User: The target is an ASCH domain-containing protein from Hyphomicrobiales, possibly just one domain of it: MLIKREILERIKCGEIKLQFRRWRRRTIRPGGTLKTAVGMLQIGAITPTSADLVTDADARDAGFADRADFLRWLDMMKPGELDRIEVSYLGEDPRIALRMDTNFDNAALAQISHALDKIDSGAYPGWSRDVLALIAERPGERAEALAEAVAMEKAAFKPRVRLLKELGLTESLDTGYRLSPRGQAVFDRIAK

The starting design is a 63-residue minibinder: DNMTPLEMQFYLEEMLEYFMDEYEETGDHDPFLAFIGEMDGKGVDEELLDQKHSQFVDFMMAQ

Modelled complex:
């Protein structure tokens, strides 16, 4: 479920309490969470509904002026099942704390290694460990230069560094990247 | 190319549905990463791409 920043800020302050989506499949789960630009959102109940059942109050709780405004917006979406989704602000992005977590035992290291193996599949075998090493050696260098060093196109490189960021192993700088404290500790353990 | 910001938001949402379905069938995340790289190269809002990327990764890791 994709939410633009203006709406995210209004969810964070409590003004917006609902989201509506028409989709072929749900991209979220009841009770799940979303990491966003403003922090973590809590997903509450997901209730199947229809345009006829959406009230002016529901539309306003979703950030529309009224039901008519909601319907104009809904007409721009593809056909599908309509869900009424409860949303609230949960707190700070958990990746901030994860990047600082250097206290992991061998079982946790095995889980991290498994995640690295899972993302290593495809056109660039073993890329995750090579890219960790590269960022460790060349912090703050431009993505284009780093991509060239590992024989990747920039368009393939940047999304892959984002995978490492999701694991809490890298941080984006104004230019380039650095290993997080966690990323350095993992790299030191796997480099032997 | 002629998409409004709102149309781009709907398109990215539809593509996430598609790539979740494809990953469930194939176990291959490379097509999603190629899509994100293409959108980034076209100058799509990085906050939207980061949100979409994070959501796909959470989904992938839960499989």

Where does it sit?

Model: Its first and third helices flank the target's N-terminal residues. Helix 1 also reaches the target's Trp23 to Thr27 stretch and the patch from Trp73 to Lys78, while helices 2 and 3 meet a target helix bearing Pro159, Arg162 and Leu163. All structures and binding effects here are model predictions, so experiments might show something different.

User: What happens with L6I and E14D in helix 1?

Model: Predicted binding stays about the same, so the starting design remains. Binder Leu6 rests against target Trp73 and Met76, whereas isoleucine reaches only Met76. Asp14 keeps its contact with target Lys78 and adds a salt bridge to it. The loss and gain may cancel, or both may be minor.

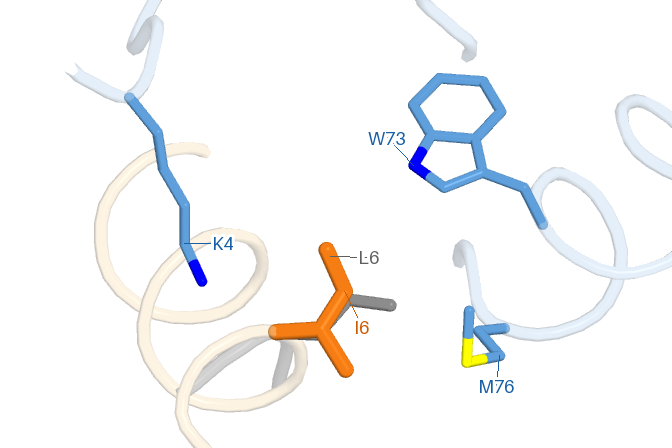
L6I beside target Lys4, Trp73 and Met76, with the old side chain gray, the new one orange and target residues blue. The close-ups each come from a single predicted structure, whose polar contacts are dashed; only those that persist from model to model count as bonds in the text.

User: What about I36V in helix 2 with E47D in helix 3?

Model: This variant is predicted to bind better and becomes the best design so far. Val36 only grazes target Pro159, which isoleucine lay against, while Asp47 retains the salt bridge to target Arg5 and the contact with Ala37. Nearby, binder Leu48 and Gln51 gain contacts with target Ile3 and Thr36, respectively, though some others disappear. The shorter acid may let helix 3 settle closer, but neither mutation can be credited alone.

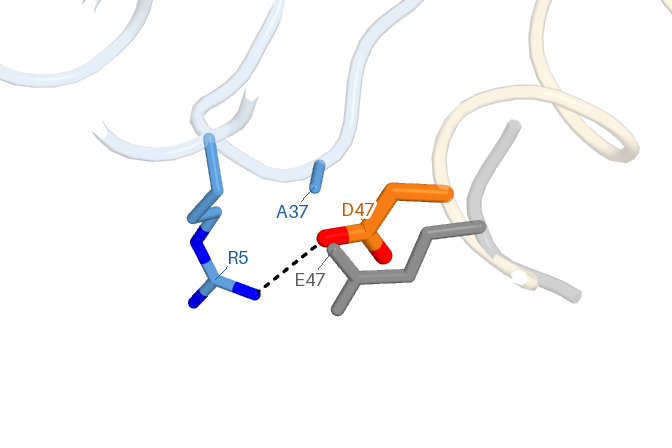
E47D with target Arg5 and Ala37.

User: And D21W in helix 1?

Model: Computed binding goes down, and the mutation is dropped. Binder Asp21 forms salt bridges with target Arg24 and Arg25; tryptophan merely leans on Arg25. Binder Glu17 and Met20 also lose some packing. This arginine-rich loop appears to favor a negative charge over a bulky ring.

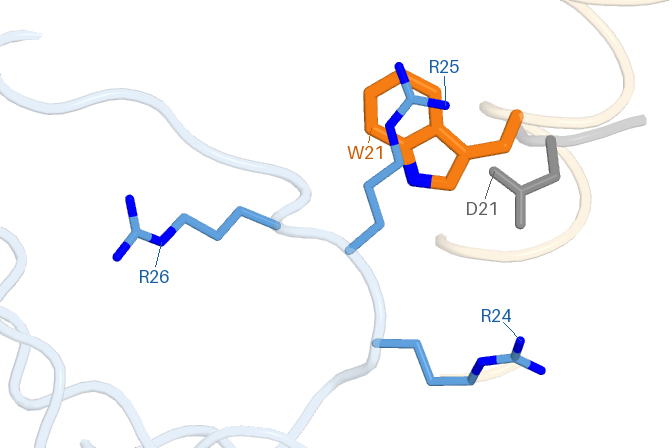
D21W near target Arg24, Arg25 and Arg26.

User: How do E13N and M20S fare in the same helix?

Model: They are predicted to impair binding greatly, so neither is kept. In the best design so far, Glu13 packs against target Met1, Leu2 and Arg21, hydrogen-bonds to the Leu2 backbone and forms a salt bridge with Arg21. The shorter, neutral asparagine hardly reaches Met1 and Leu2. Binder Met20 lies across target Arg25 and Thr27, where serine makes no lasting contact. Either loss could account for the drop.

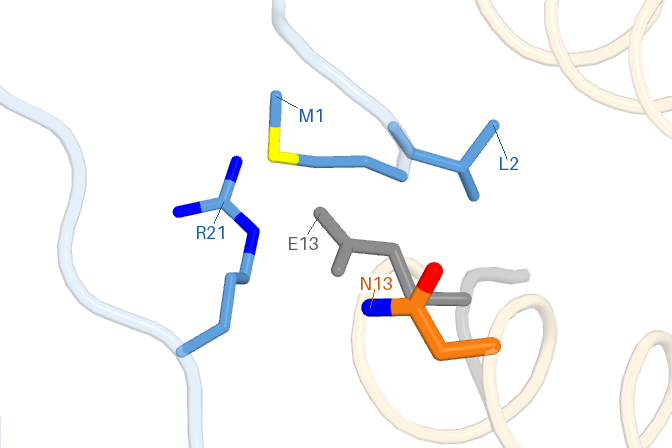
E13N with target Met1, Leu2 and Arg21.

User: What does M60W do near the end of helix 3?

Model: It leaves computed binding about level and is not adopted. Trp60 preserves the backbone hydrogen bond to target Lys118 and adds packing against Lys118, Ile119 and Leu163. However, binder His29 loses its hold on Ile119 and bonds to the target's Ser121 backbone instead, so the ring may just exchange one set of contacts for another.

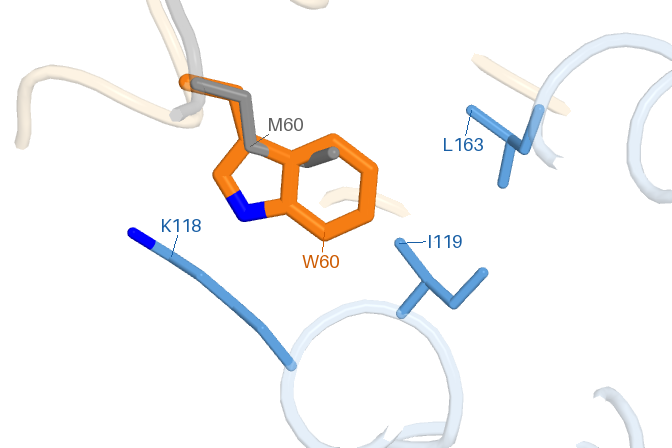
M60W among target Lys118, Ile119 and Leu163.

User: And H53F, also in helix 3?

Model: H53F is predicted to improve binding and joins the best design so far. Both rings sit against target Arg162 and Leu163, so the partners alone don't explain the gain. Phenylalanine is less polar and plausibly suits the leucine and the hydrocarbon stretch of the arginine better. Elsewhere, binder Glu14 gains a salt bridge to target Lys78, and binder Asp40 loses one to Arg162.

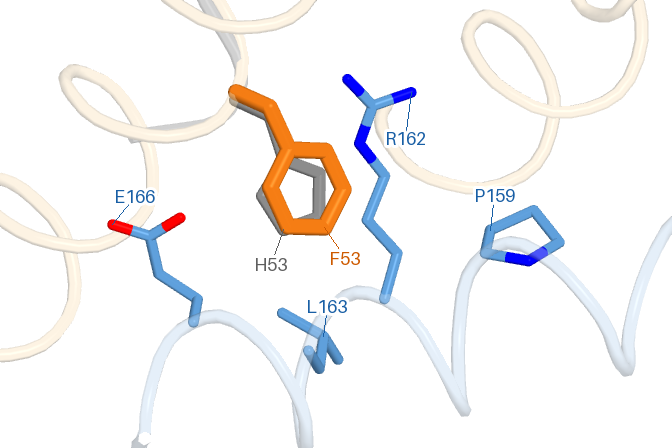
H53F with target Pro159, Arg162, Leu163 and Glu166.

User: What comes of H29K in helix 2?

Model: Predicted binding barely moves, and His29 stays. Like histidine, lysine packs against target Ile119 and hydrogen-bonds to its backbone. It also reaches the target's Ser121 backbone and Leu163, while the bridge from binder Glu14 to target Lys78 disappears. Either side chain seems able to serve as a donor here.

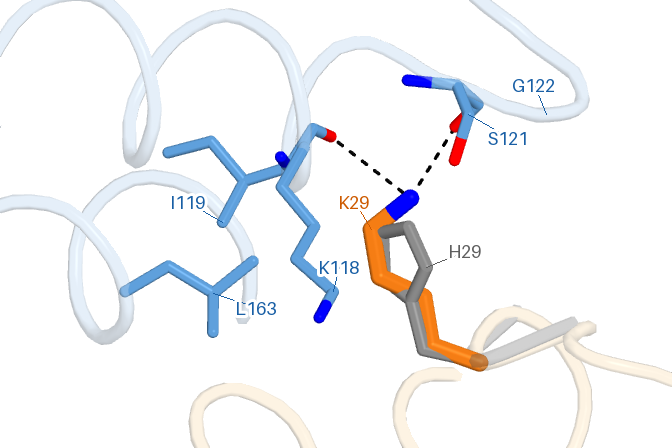
H29K near target Lys118, Ile119, Ser121, Gly122 and Leu163.

User: What about F10V in helix 1 with M61P at the end of helix 3?

Model: The variant is a poorer predicted binder and is set aside. Binder Phe10 covers target Trp73, Met76 and Met77, whereas valine touches only Met77. Pro61 gives up methionine's contact with target Ala115 and gains a backbone hydrogen bond to Lys118. Reduced hydrophobic coverage is a likely cause, but proline may also disturb the helix.

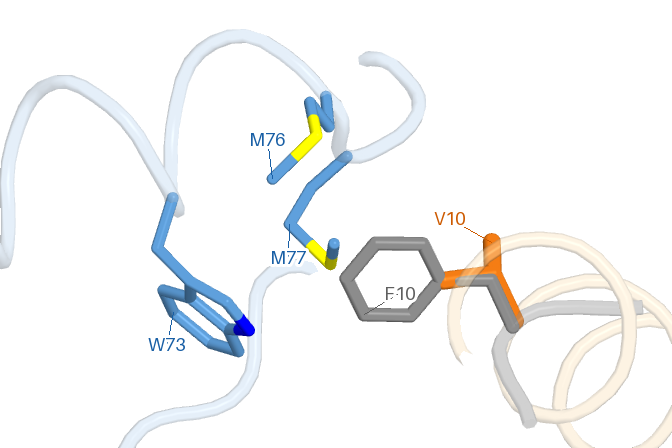
F10V with target Trp73, Met76 and Met77.

User: And E13D with L33F in helix 2?

Model: Computed binding falls sharply, so both are rejected. The contacts explain little: Asp13 keeps its bonds to the target's Leu2 backbone and Arg21, losing only packing against Arg21, and Phe33 meets target Pro159, Arg160 and Leu163 just as leucine does. A strained reach for aspartate or crowding by phenylalanine is possible, but this variant cannot separate them.

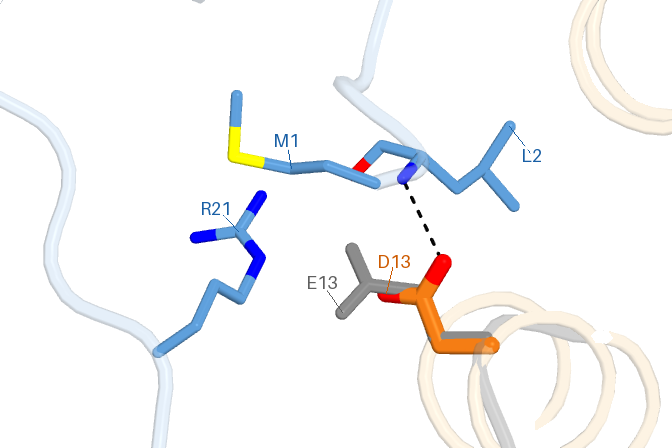
E13D beside target Met1, Leu2 and Arg21.

User: How does G37M do in helix 2?

Model: It is predicted to bind about as well, and glycine is retained. Binder Gly37 scarcely meets target Ala155 and Pro159, while methionine packs against Ala155 and Lys158. Salt bridges elsewhere vanish, including binder Asp40's to Lys158, perhaps offsetting the added packing.

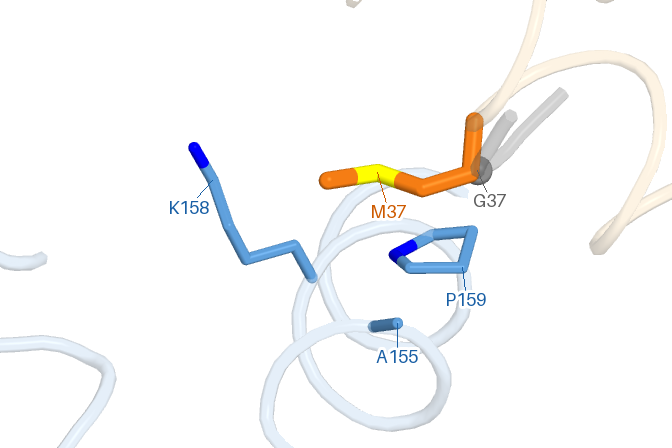
G37M with target Ala155, Lys158 and Pro159.

User: What about E46S and F53L in helix 3?

Model: Together they are predicted to bind worse, and neither carries forward. Binder position 46 only brushes target Arg162 as either residue. Leu53 still contacts target Arg162 and Leu163, but may cover them less well than a flat ring. Removing an acid near the arginine could also contribute.

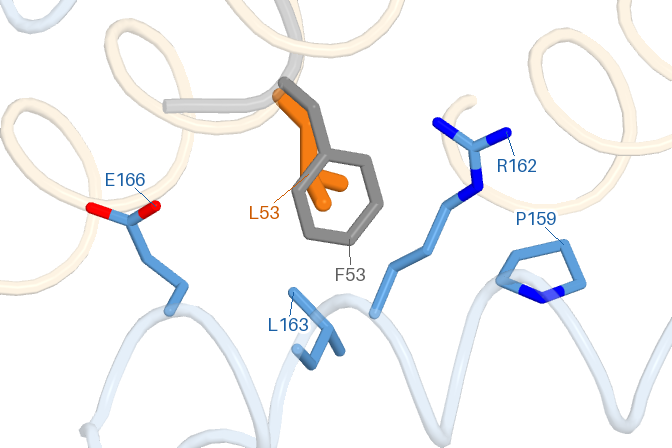
F53L near target Pro159, Arg162, Leu163 and Glu166.

User: And D47N with F53S?

Model: This pair is predicted to impair binding and is discarded. Neutral Asn47 loses the salt bridge to target Arg5, and neighboring binder Leu48 slips off target Ile3 and Lys4. Ser53 loses target Leu163 and hardly touches Arg162. Helix 3 thus gives up both a charge pair and a hydrophobic contact, in unknown shares of the cost.

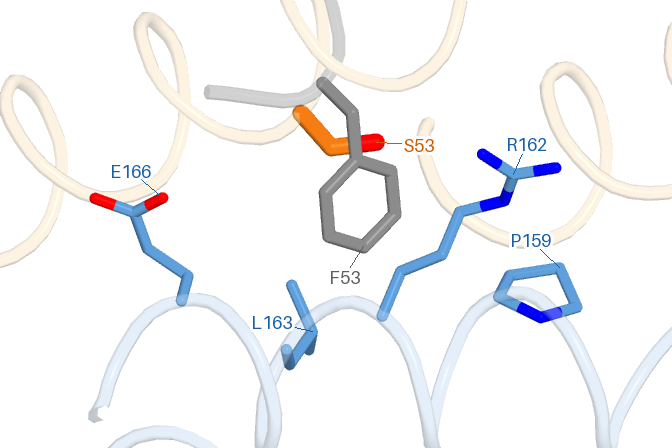
F53S with target Pro159, Arg162, Leu163 and Glu166.

User: What does K52L do in that helix?

Model: Computed binding goes up, making this the best design so far. Both side chains lie against target Leu2, but leucine offers a wholly nonpolar partner, which probably suits it better than a charged one. Binder Gln9 and Leu12 also regain packing against Leu2, enclosing it between helices 1 and 3, and binder Glu46 gains a salt bridge to target Arg162.

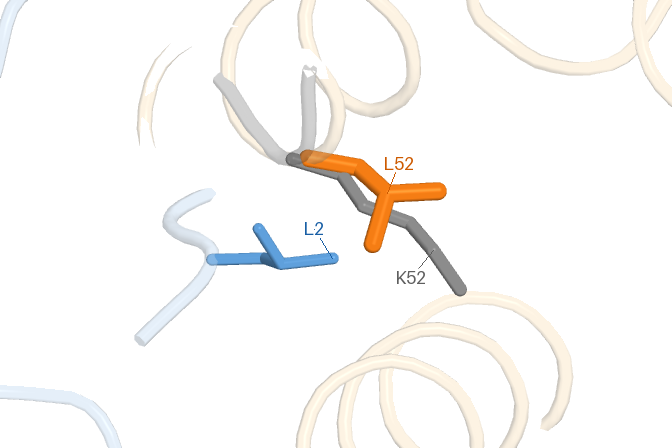
K52L against target Leu2.

User: And Y23Q in helix 1?

Model: Predicted binding is essentially unchanged, so Tyr23 remains. The tyrosine only skims target Lys118, and glutamine has no stable target contact, suggesting that this position contributes little.

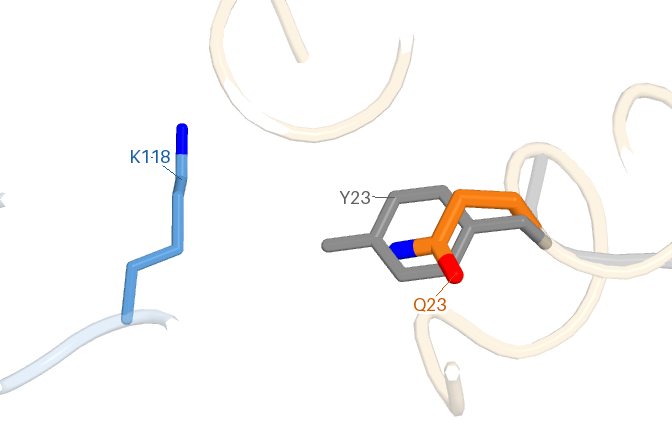
Y23Q near target Lys118.

User: What about L49D in helix 3?

Model: It makes no clear difference to computed binding and is not kept. Binder Leu49 hardly reaches target Arg162, whereas aspartate forms a salt bridge with it. Binder Glu46 loses its own bridge to that arginine, so one acid apparently just replaces another.

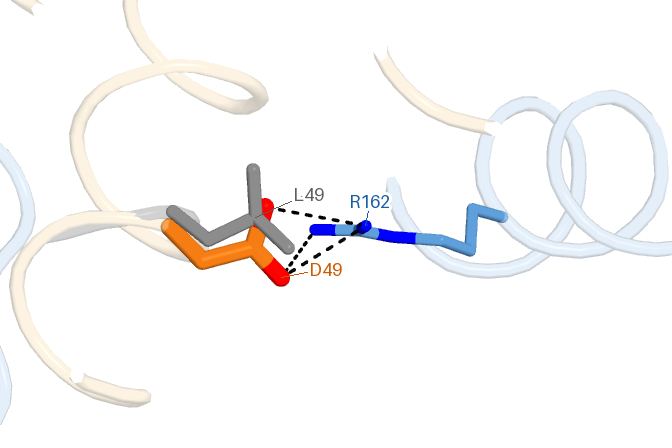
L49D beside target Arg162.

User: How do E13R and Q51D fare together?

Model: They give a poorer predicted binder, and both are dropped. Arg13 still bonds to the target's Leu2 backbone, but puts a positive charge beside target Arg21 in place of a salt bridge. In helix 3, Asp51 keeps target Thr36, loses Leu2, and switches its hydrogen bond from the target's Ile3 backbone to that of Ala37. Binder Gln9 and Leu12 also let go of Leu2. Repulsion and a looser grip on the N-terminus may both matter.

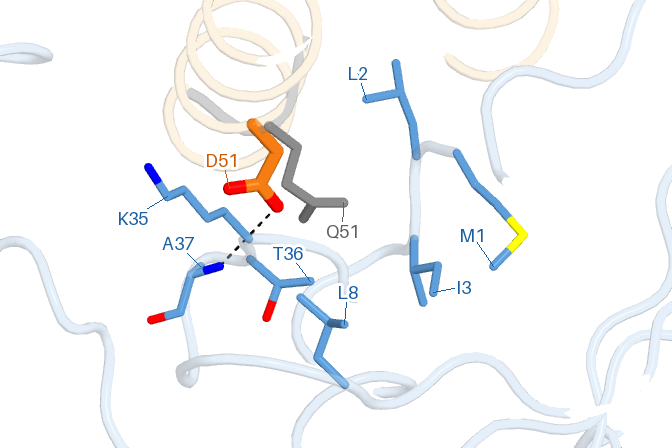
Q51D with target Met1, Leu2, Ile3, Thr36 and Ala37.

User: And D30L in helix 2?

Model: Computed binding holds about steady, and Asp30 stays. The aspartate hydrogen-bonds to the target's Ala123 backbone and pairs with Arg160, while leucine only grazes them. Those polar contacts seem dispensable, perhaps because water competes for them.

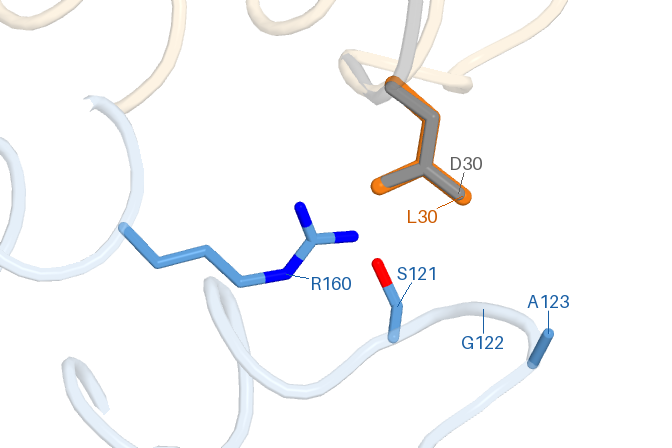
D30L near target Ser121, Gly122, Ala123 and Arg160.

User: What happens with S54A in helix 3?

Model: The variant is predicted to bind much the same and is not adopted. Binder Ser54 hydrogen-bonds to target Glu166; alanine cannot, and only brushes Lys35, Arg95 and Glu166. That bond appears to add little, or alanine's preference for helices compensates.

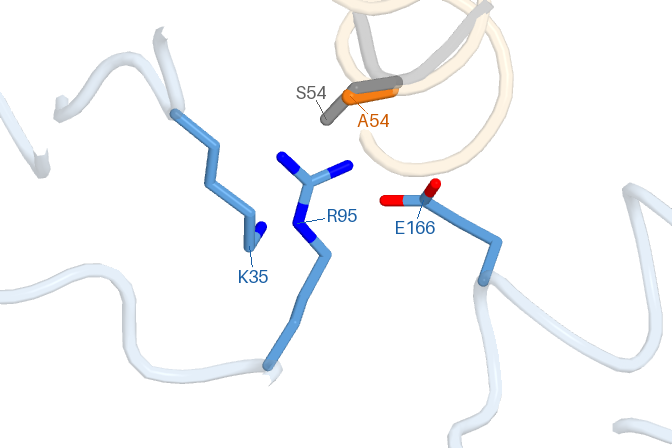
S54A with target Lys35, Arg95 and Glu166.

User: Which design is best overall?

Model: The one carrying I36V, E47D, H53F and K52L is a far better predicted binder than the start, with a confidently modelled interface: DNMTPLEMQFYLEEMLEYFMDEYEETGDHDPFLAFVGEMDGKGVDEDLLDQLFSQFVDFMMAQ

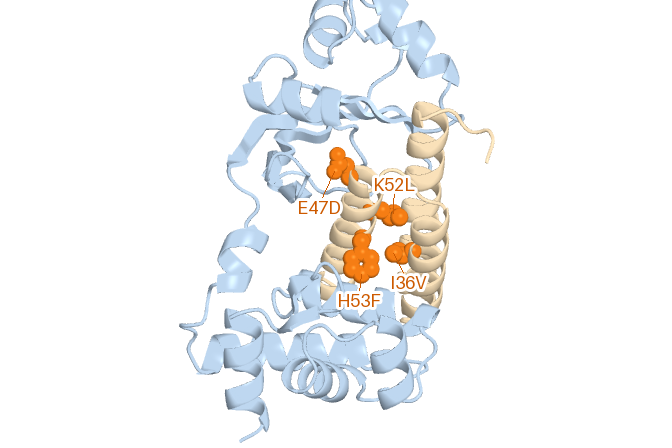
The whole final complex, with the target pale blue, the binder pale orange and side chains that differ from the start as orange spheres.

User: What does this target want from a binder?

Model: The predictions favor nonpolar packing at two spots: leucine at binder position 52 against target Leu2, and phenylalanine at 53 against target Arg162 and Leu163. They also favor an acid at binder position 21, facing target Arg24 and Arg25. Single mutations support each of these.

Paired mutations give less certain support for keeping binder Glu13 by target Arg21, Asp47 by target Arg5, and Gln51 bonded to the target's N-terminal backbone. The same holds for binder Phe10 on the target's Trp73 patch, Met20 across target Arg25 and Thr27, and Leu33 against target Pro159 and Leu163.

The predictions argue against removing or reversing those acidic charges, or shrinking the side chains at binder positions 10, 20 and 53. Positions 23, 29, 30, 37, 49, 54 and 60 tolerate the substitutions tried, and extra contacts there bring no clear predicted gain, often coinciding with the loss of others.